# Side-chain preferences of a minibinder against a DUF427 protein

Target, a DUF427-domain-containing protein from Dothideomycetes: MPIATALVNGHIVASTTTPETVDGNLYFPPSSLTKSYFTPTDTKTHCPYKGDASYYTITTNNTEVKDAAWYYPEPRAGFEKIKGYVAFYKGKAGVEVKNE

Starting minibinder, 94 residues: QTKVEEYENEIDIIDYQKDDTLGAMARVVREYNAARSNGGKSGKNRAAELRKLIAIYYMLLRYLYQLERKRRRVRRELRRARRRERRRRHRRSR

The two are predicted to dock like this:
């Protein structure tokens, strides 16, 4: 019933009725992305609990938000449900996530 | 201005990691409290589960300290980079 929506600079970049919620973040299935907005980056981080995160920069009308989204391509045990799912950093200017 | 932007982005990434880590710690606390209240498991199995959750909590807390220390270092470099950029702008704007 509710629709999870991620917006960057006013553009809808992901929308789904089947998000996963993990540790206070909505994770969007890969199929829900408007992929033309997303460019993988070389940025990687390691969470000792969830595993290695990879990042996307999101570009809308030639305005970009660097490393605005993350995903776990090979999450550690217990996090299989979010493999490849994408979460967005709500604290970054221009990034909005809602579930309404 | 690439150095300023690089450090600003590094701060943003550290803040992503902190936010995620805090969320994970909160969930581990909830799981710990639930496991303490579960009367259906044997004392040995419950004790092992609780010890595992405590270990995960301290692993996350250690990681959070590492993130904070890194953040302070990057903030110092960002302040230095901003000062250099302001002086360059002042000279060019003449």
């Amino acid at each position: 019933m509710p629709i999870a929506t991620a917006l960057v600079n006013g553009h809808i970049v992901a929308s789904t009725t089947t998000p996963e919620t993990v540790d206070g973040n909505l994770y969007f299935p890969p199929s829900s992305l408007t992929k033309s907005y997303f460019t993988p980056t070389d940025t990687k981080t390691h969470c000792p609990y969830k595993g290695d995160a990879s990042y996307y920069t999101i570009t809308t009308n030639n305005t970009e938000v660097k490393d605005a989204a993350w995903y776990y391509p090979e999450p550690r045990a217990g996090f299989e449900k979010i493999k490849g799912y994408v979460a967005f950093y709500k604290g970054k200017a221009g990034v909005e996530v809602k579930n309404e | 201005q690439t150095k300023v932007e690089e450090y600003e982005n590094e701060i943003d990434i550290i803040d992503y990691q902190k936010d995620d880590t805090l969320g994970a710690m909160a969930r581990v606390v909830r799981e710990y409290n639930a496991a303490r209240s579960n009367g259906g498991k044997s004392g040995k199995n419950r004790a092992a589960e609780l010890r595992k959750l405590i270990a995960i909590y301290y692993m996350l807390l250690r990681y959070l300290y590492q993130l904070e220390r890194k953040r302070r270092r990057v903030r110092r470099e960002l302040r230095r980079a901003r000062r250099r950029e302001r002086r360059r702008r002042h000279r060019r704007s003449r």

The site consisted largely of loops. Binder helix 1 ran from target D67 and K92, past Y55 and Y89, to D23 and K50, while binder helix 2 covered the target loop from H46 to Y49. All structures and effects on binding came from a structure prediction model, and are presumably sensible guesses rather than measurements.

## Round 1: I56V+Y63T

In binder helix 2, I56 touched target Y49, while Y63 lay against target C47 and P48 and hydrogen-bonded to the H46 backbone. The pair came out behind the starting design in the prediction. V56 still reached Y49, but T63 kept only P48, and binder M59 lost Y49. Removal of the ring was a plausible cause, although neither substitution was isolated.

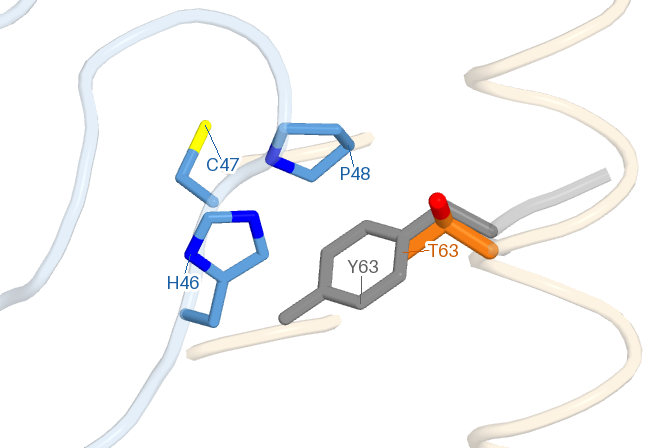
Y63T beside target H46, C47 and P48, with the old side chain gray, the new one orange and target residues blue. In every panel, a dashed line is a polar contact in that particular model; some don't hold up in repeat predictions, and the text doesn't count them.

## Round 2: Y63H

Histidine replaced the same tyrosine on target H46, C47 and P48. Computed binding was essentially unchanged, and the starting design remained the incumbent. H63 lost C47 but preserved the backbone hydrogen bond and the P48 contact, suggesting that a smaller ring could serve against proline.

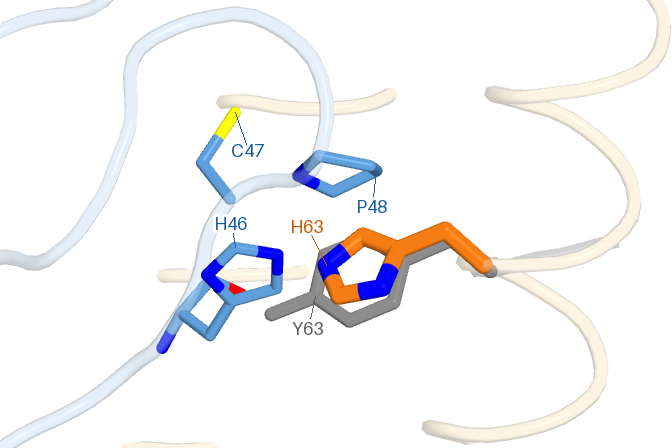
Y63H beside target H46, C47 and P48.

## Round 3: N9R

N9, early in binder helix 1, hydrogen-bonded to target D67 and K92. Arginine was predicted to destabilize the complex and was discarded. It formed a salt bridge with D67, but gave up the asparagine's hydrogen bonds and approached the positive target K66. A short, neutral amide probably suited this patch of mixed charge better.

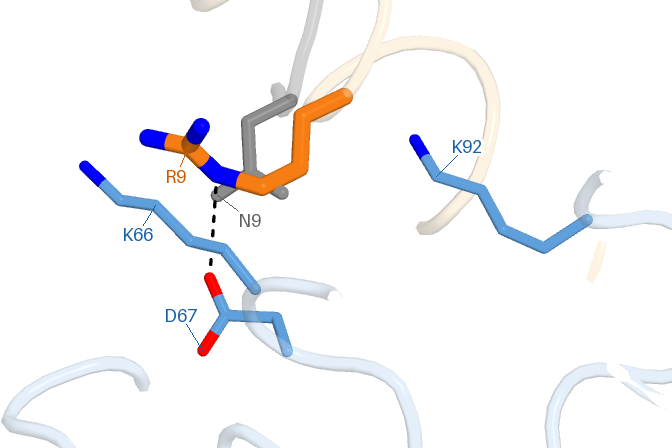
N9R among target K66, D67 and K92.

## Round 4: Q17E+K44R

Binder Q17 rested on target T45, whereas K44, in helix 2, had no lasting target contact. Computed binding went up, and the pair entered the incumbent. E17 still touched T45, and R44 remained unengaged. Elsewhere, binder Y16 gained a hydrogen bond to target N25, Y63 traded its bond to target H46 for packing, and D12 lost its salt bridge with target K92. These mixed changes did not clearly explain the gain.

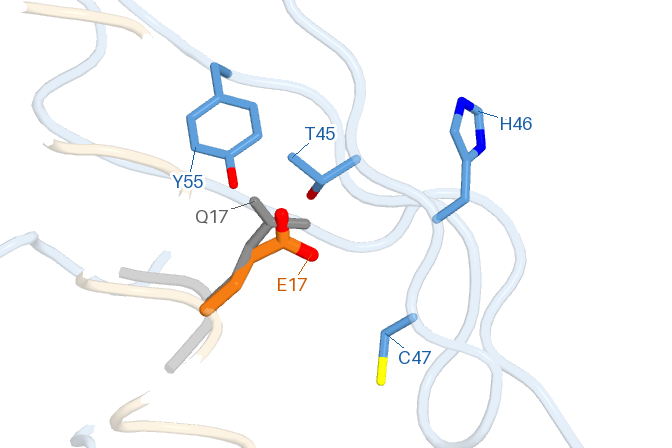
Q17E near target T45, H46, C47 and Y55.

## Round 5: M59A+H90G

In binder helix 2, M59 covered target P48 and Y49, while H90 made no consistent contact. The variant fell far behind the incumbent in the prediction. A59 only grazed P48, and new contacts elsewhere, including binder V28 against Y49, did not compensate. Lost hydrophobic cover was the likely reason, though glycine might also have weakened the helix.

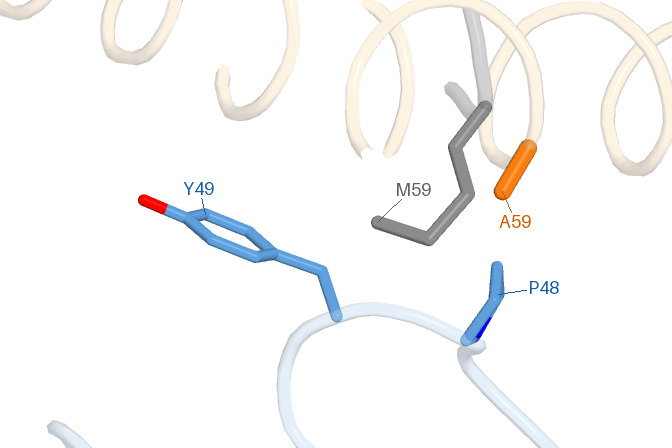
M59A beside target P48 and Y49.

## Round 6: E17T+L60F

Binder E17 touched target T45, and L60 leaned on target Y49. Computed binding dropped sharply when both were replaced. T17 merely brushed target T45 and Y55; F60 reached P48 as well as Y49, but binder A24 lost its Y49 contact. The bulky ring may have disturbed packing around that tyrosine, or the β-branched threonine may have suited the helix poorly.

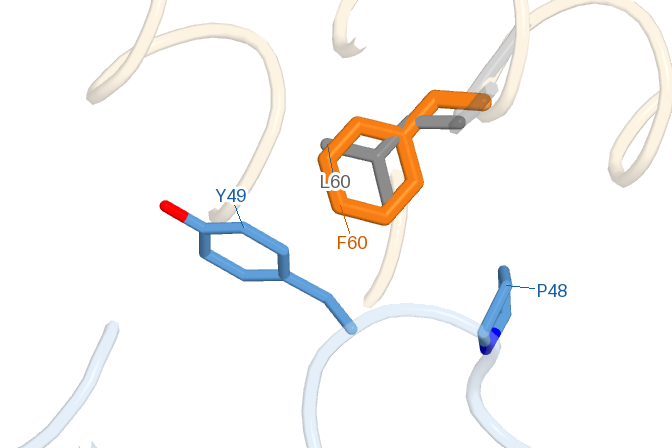
L60F beside target P48 and Y49.

## Round 7: Y63Q

The incumbent's Y63 lay across target H46, C47 and P48. Glutamine was predicted to destabilize the complex severely. It touched P48 and hydrogen-bonded to the H46 backbone, while binder M59 lost target Y49. Since histidine had made the same direct contacts without penalty, a flat ring appeared to matter more than the hydrogen bond.

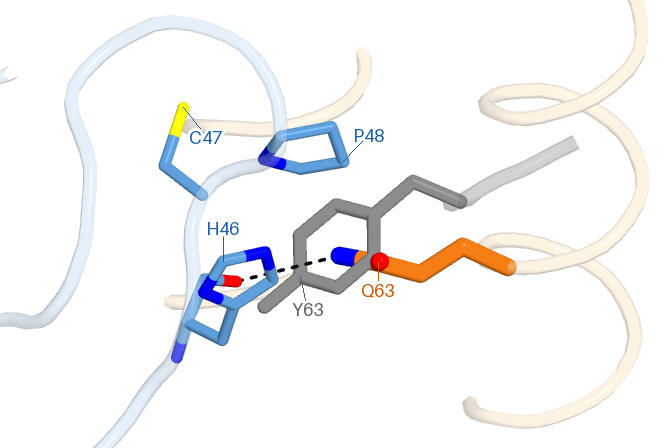
Y63Q beside target H46, C47 and P48.

## Round 8: Q1E

The binder's N-terminal Q1 touched and hydrogen-bonded to target K66. Glutamate came out level in the prediction and was not retained. Despite its complementary charge, E1 found no steady partner, so this terminal contact probably contributed little.

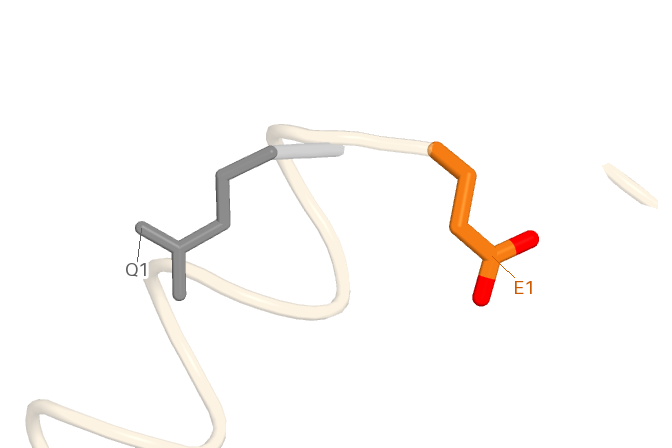
Q1E, with the old binder laid onto the new pose and no target residue near enough to draw.

## Round 9: E17D+R27Y

Binder E17 sat on target T45, while R27 formed a salt bridge with target D23 and a hydrogen bond to Y49, close to the like-charged K50. Computed binding went down steeply. D17 kept T45, but Y27 scarcely reached D23 or Y49. Loss of the arginine's polar contacts seemed the likelier cause, although aspartate is also a poor helix former.

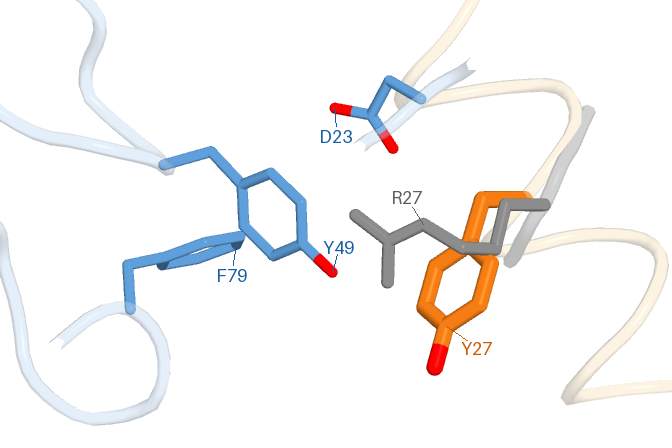
R27Y near target D23, Y49 and F79.

## Round 10: A24S+R27W

Binder A24 abutted target Y49, one helical turn from R27 and its salt bridge with target D23. The prediction placed the pair behind the incumbent. S24 added a hydrogen bond to D23, and both new residues touched Y49, but tryptophan could not replace the ion pair, which presumably accounted for the setback.

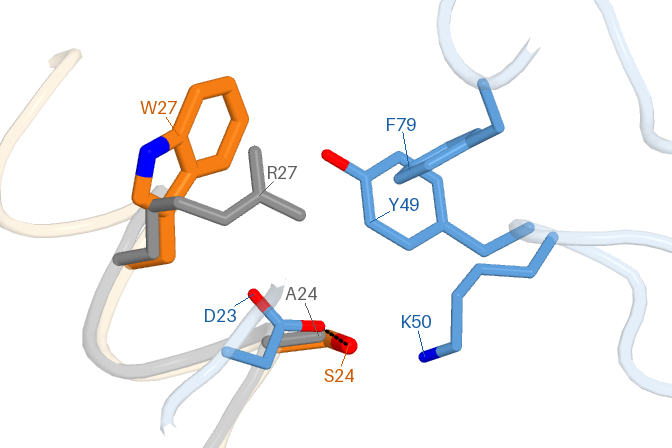
A24S+R27W among target D23, Y49, K50 and F79.

## Round 11: A24S

The alanine against target Y49 was next replaced alone. Serine was predicted to stabilize the complex and was carried forward. It kept Y49 and hydrogen-bonded to target D23 and K50, apparently satisfying these charged neighbours with little added bulk. This result implicated R27W in the preceding loss.

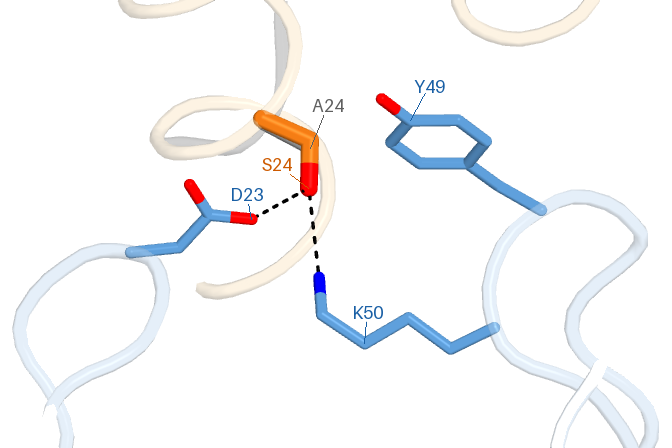
A24S among target D23, Y49 and K50.

## Round 12: R27K

Binder R27 still linked target D23 and Y49. With lysine, computed binding went down, so arginine stayed. K27 made only glancing contact with D23. Charge alone thus seemed insufficient without the reach and hydrogen-bonding geometry of the guanidinium group.

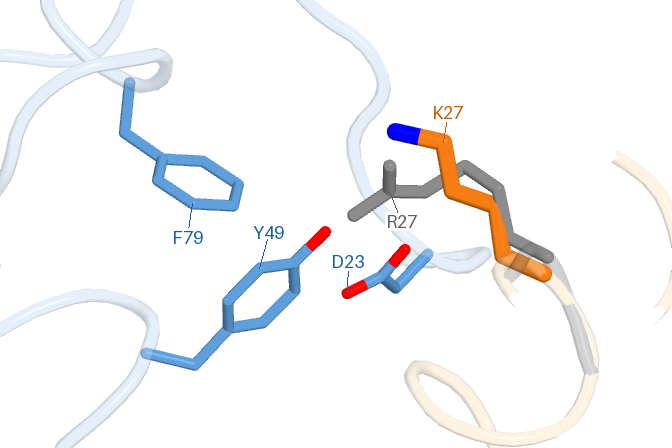
R27K near target D23, Y49 and F79.

## Round 13: Y16R+G23A

In the incumbent, Y16 lay against target W70 and Y89 and hydrogen-bonded to W70, while binder G23 hardly met target D23. The pair came out ahead in the prediction and became the new incumbent. R16 kept both aromatic neighbours and hydrogen-bonded to target Y55, and A23 settled against D23. Binder I13 gained target T43, although D12 lost Y89. Arginine's compatibility with aromatic rings and alanine's added packing and helical preference were both plausible, inseparable explanations.

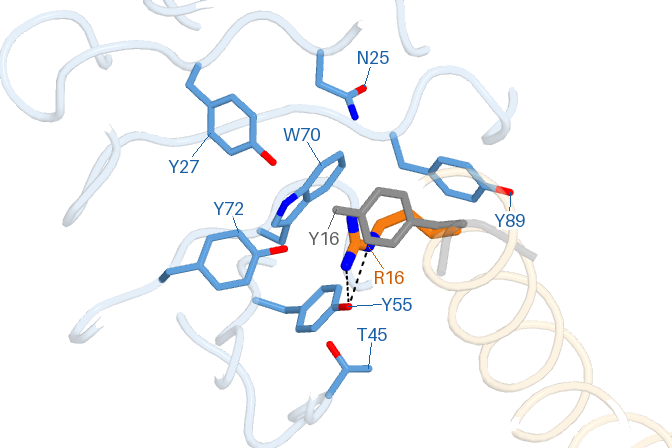
Y16R among target residues including Y55, W70 and Y89.

## Round 14: E17Q+Y63H

Binder E17 contacted target T45, and Y63 spanned target H46 to P48. Computed binding hardly moved, and the incumbent stood. Q17 retained T45, while H63 touched only P48. A ring again seemed sufficient at position 63, and the charge at 17 dispensable.

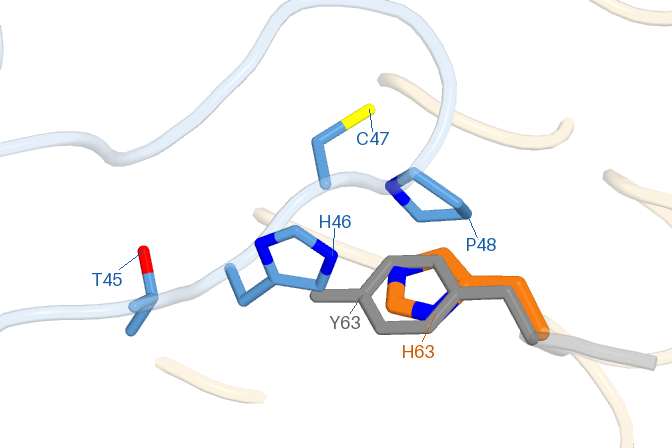
Y63H near target T45, H46, C47 and P48.

## Round 15: S24A+Y63F

Binder S24 hydrogen-bonded to target D23 and K50, and Y63 rested on target H46 to P48. Removing both hydroxyls left the prediction about even, and neither substitution was kept. A24 touched only target Y49, while F63 held C47 and P48. The tyrosine hydroxyl looked unnecessary. Given round 11, either serine's benefit depended on context or phenylalanine offset its loss.

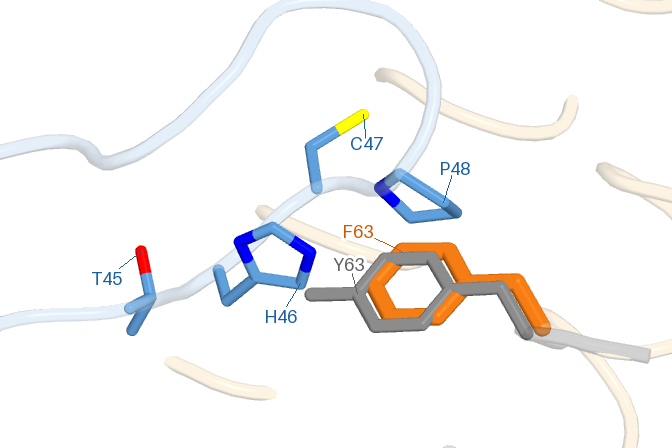
Y63F near target T45, H46, C47 and P48.

## Round 16: E6K+E17Q

In binder helix 1, E6 had no persistent target partner, and E17 touched target T45. The variant was predicted neither to stabilize nor to destabilize the complex, leaving the incumbent in place. K6 remained unengaged and Q17 kept T45, casting further doubt on glutamate as the source of the gain in round 4.

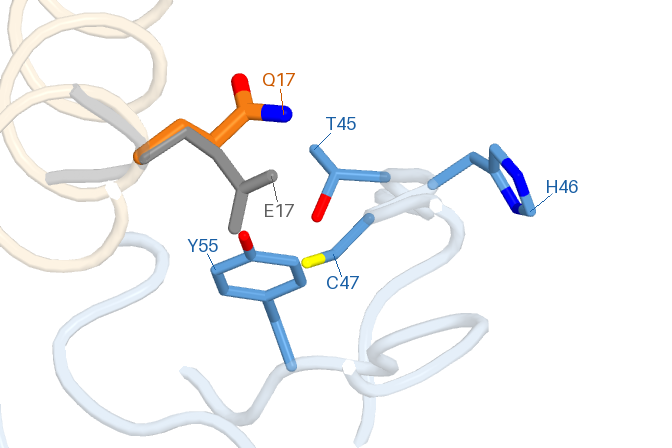
E17Q near target T45, H46, C47 and Y55.

## The final design and what the target favors

The best design carried Y16R+Q17E+G23A+A24S+K44R and came out far ahead of the start in the prediction, with a confidently modelled interface.

Final sequence: QTKVEEYENEIDIIDREKDDTLASMARVVREYNAARSNGGKSGRNRAAELRKLIAIYYMLLRYLYQLERKRRRVRRELRRARRRERRRRHRRSR

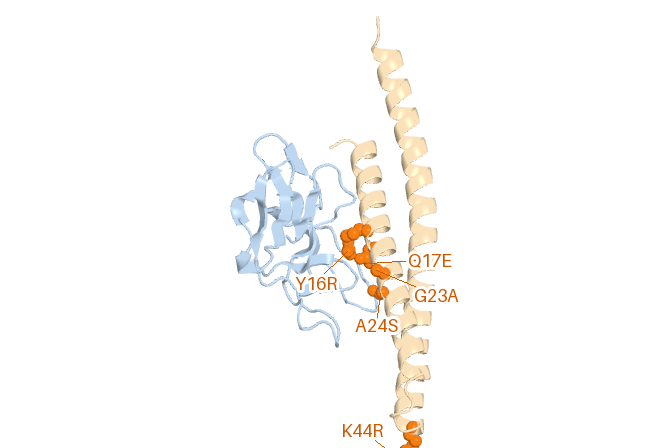
The final complex, with the target pale blue, the binder pale orange and side chains differing from the start as orange spheres.

On binder helix 1, the predictions favored well-fitted polar groups: asparagine at 9 for target D67 and K92, and arginine at 27 for target D23 and Y49. Position 24 suited a small residue, with serine able to bond to target D23 and K50. Arginine at 16, among the target's aromatic rings, was favored jointly with alanine at 23, and position 17 accepted glutamate or glutamine.

On binder helix 2, they favored hydrophobic cover for target P48 and Y49, supplied by I56, M59 and L60, together with a ring at 63, whether tyrosine, histidine or phenylalanine.

The predictions argued against arginine at 9, a ringless side chain at 63, and replacing R27 even with lysine. Alanine at 59, phenylalanine at 60, and threonine or aspartate at 17 also appeared in large computed losses, though only alongside another substitution.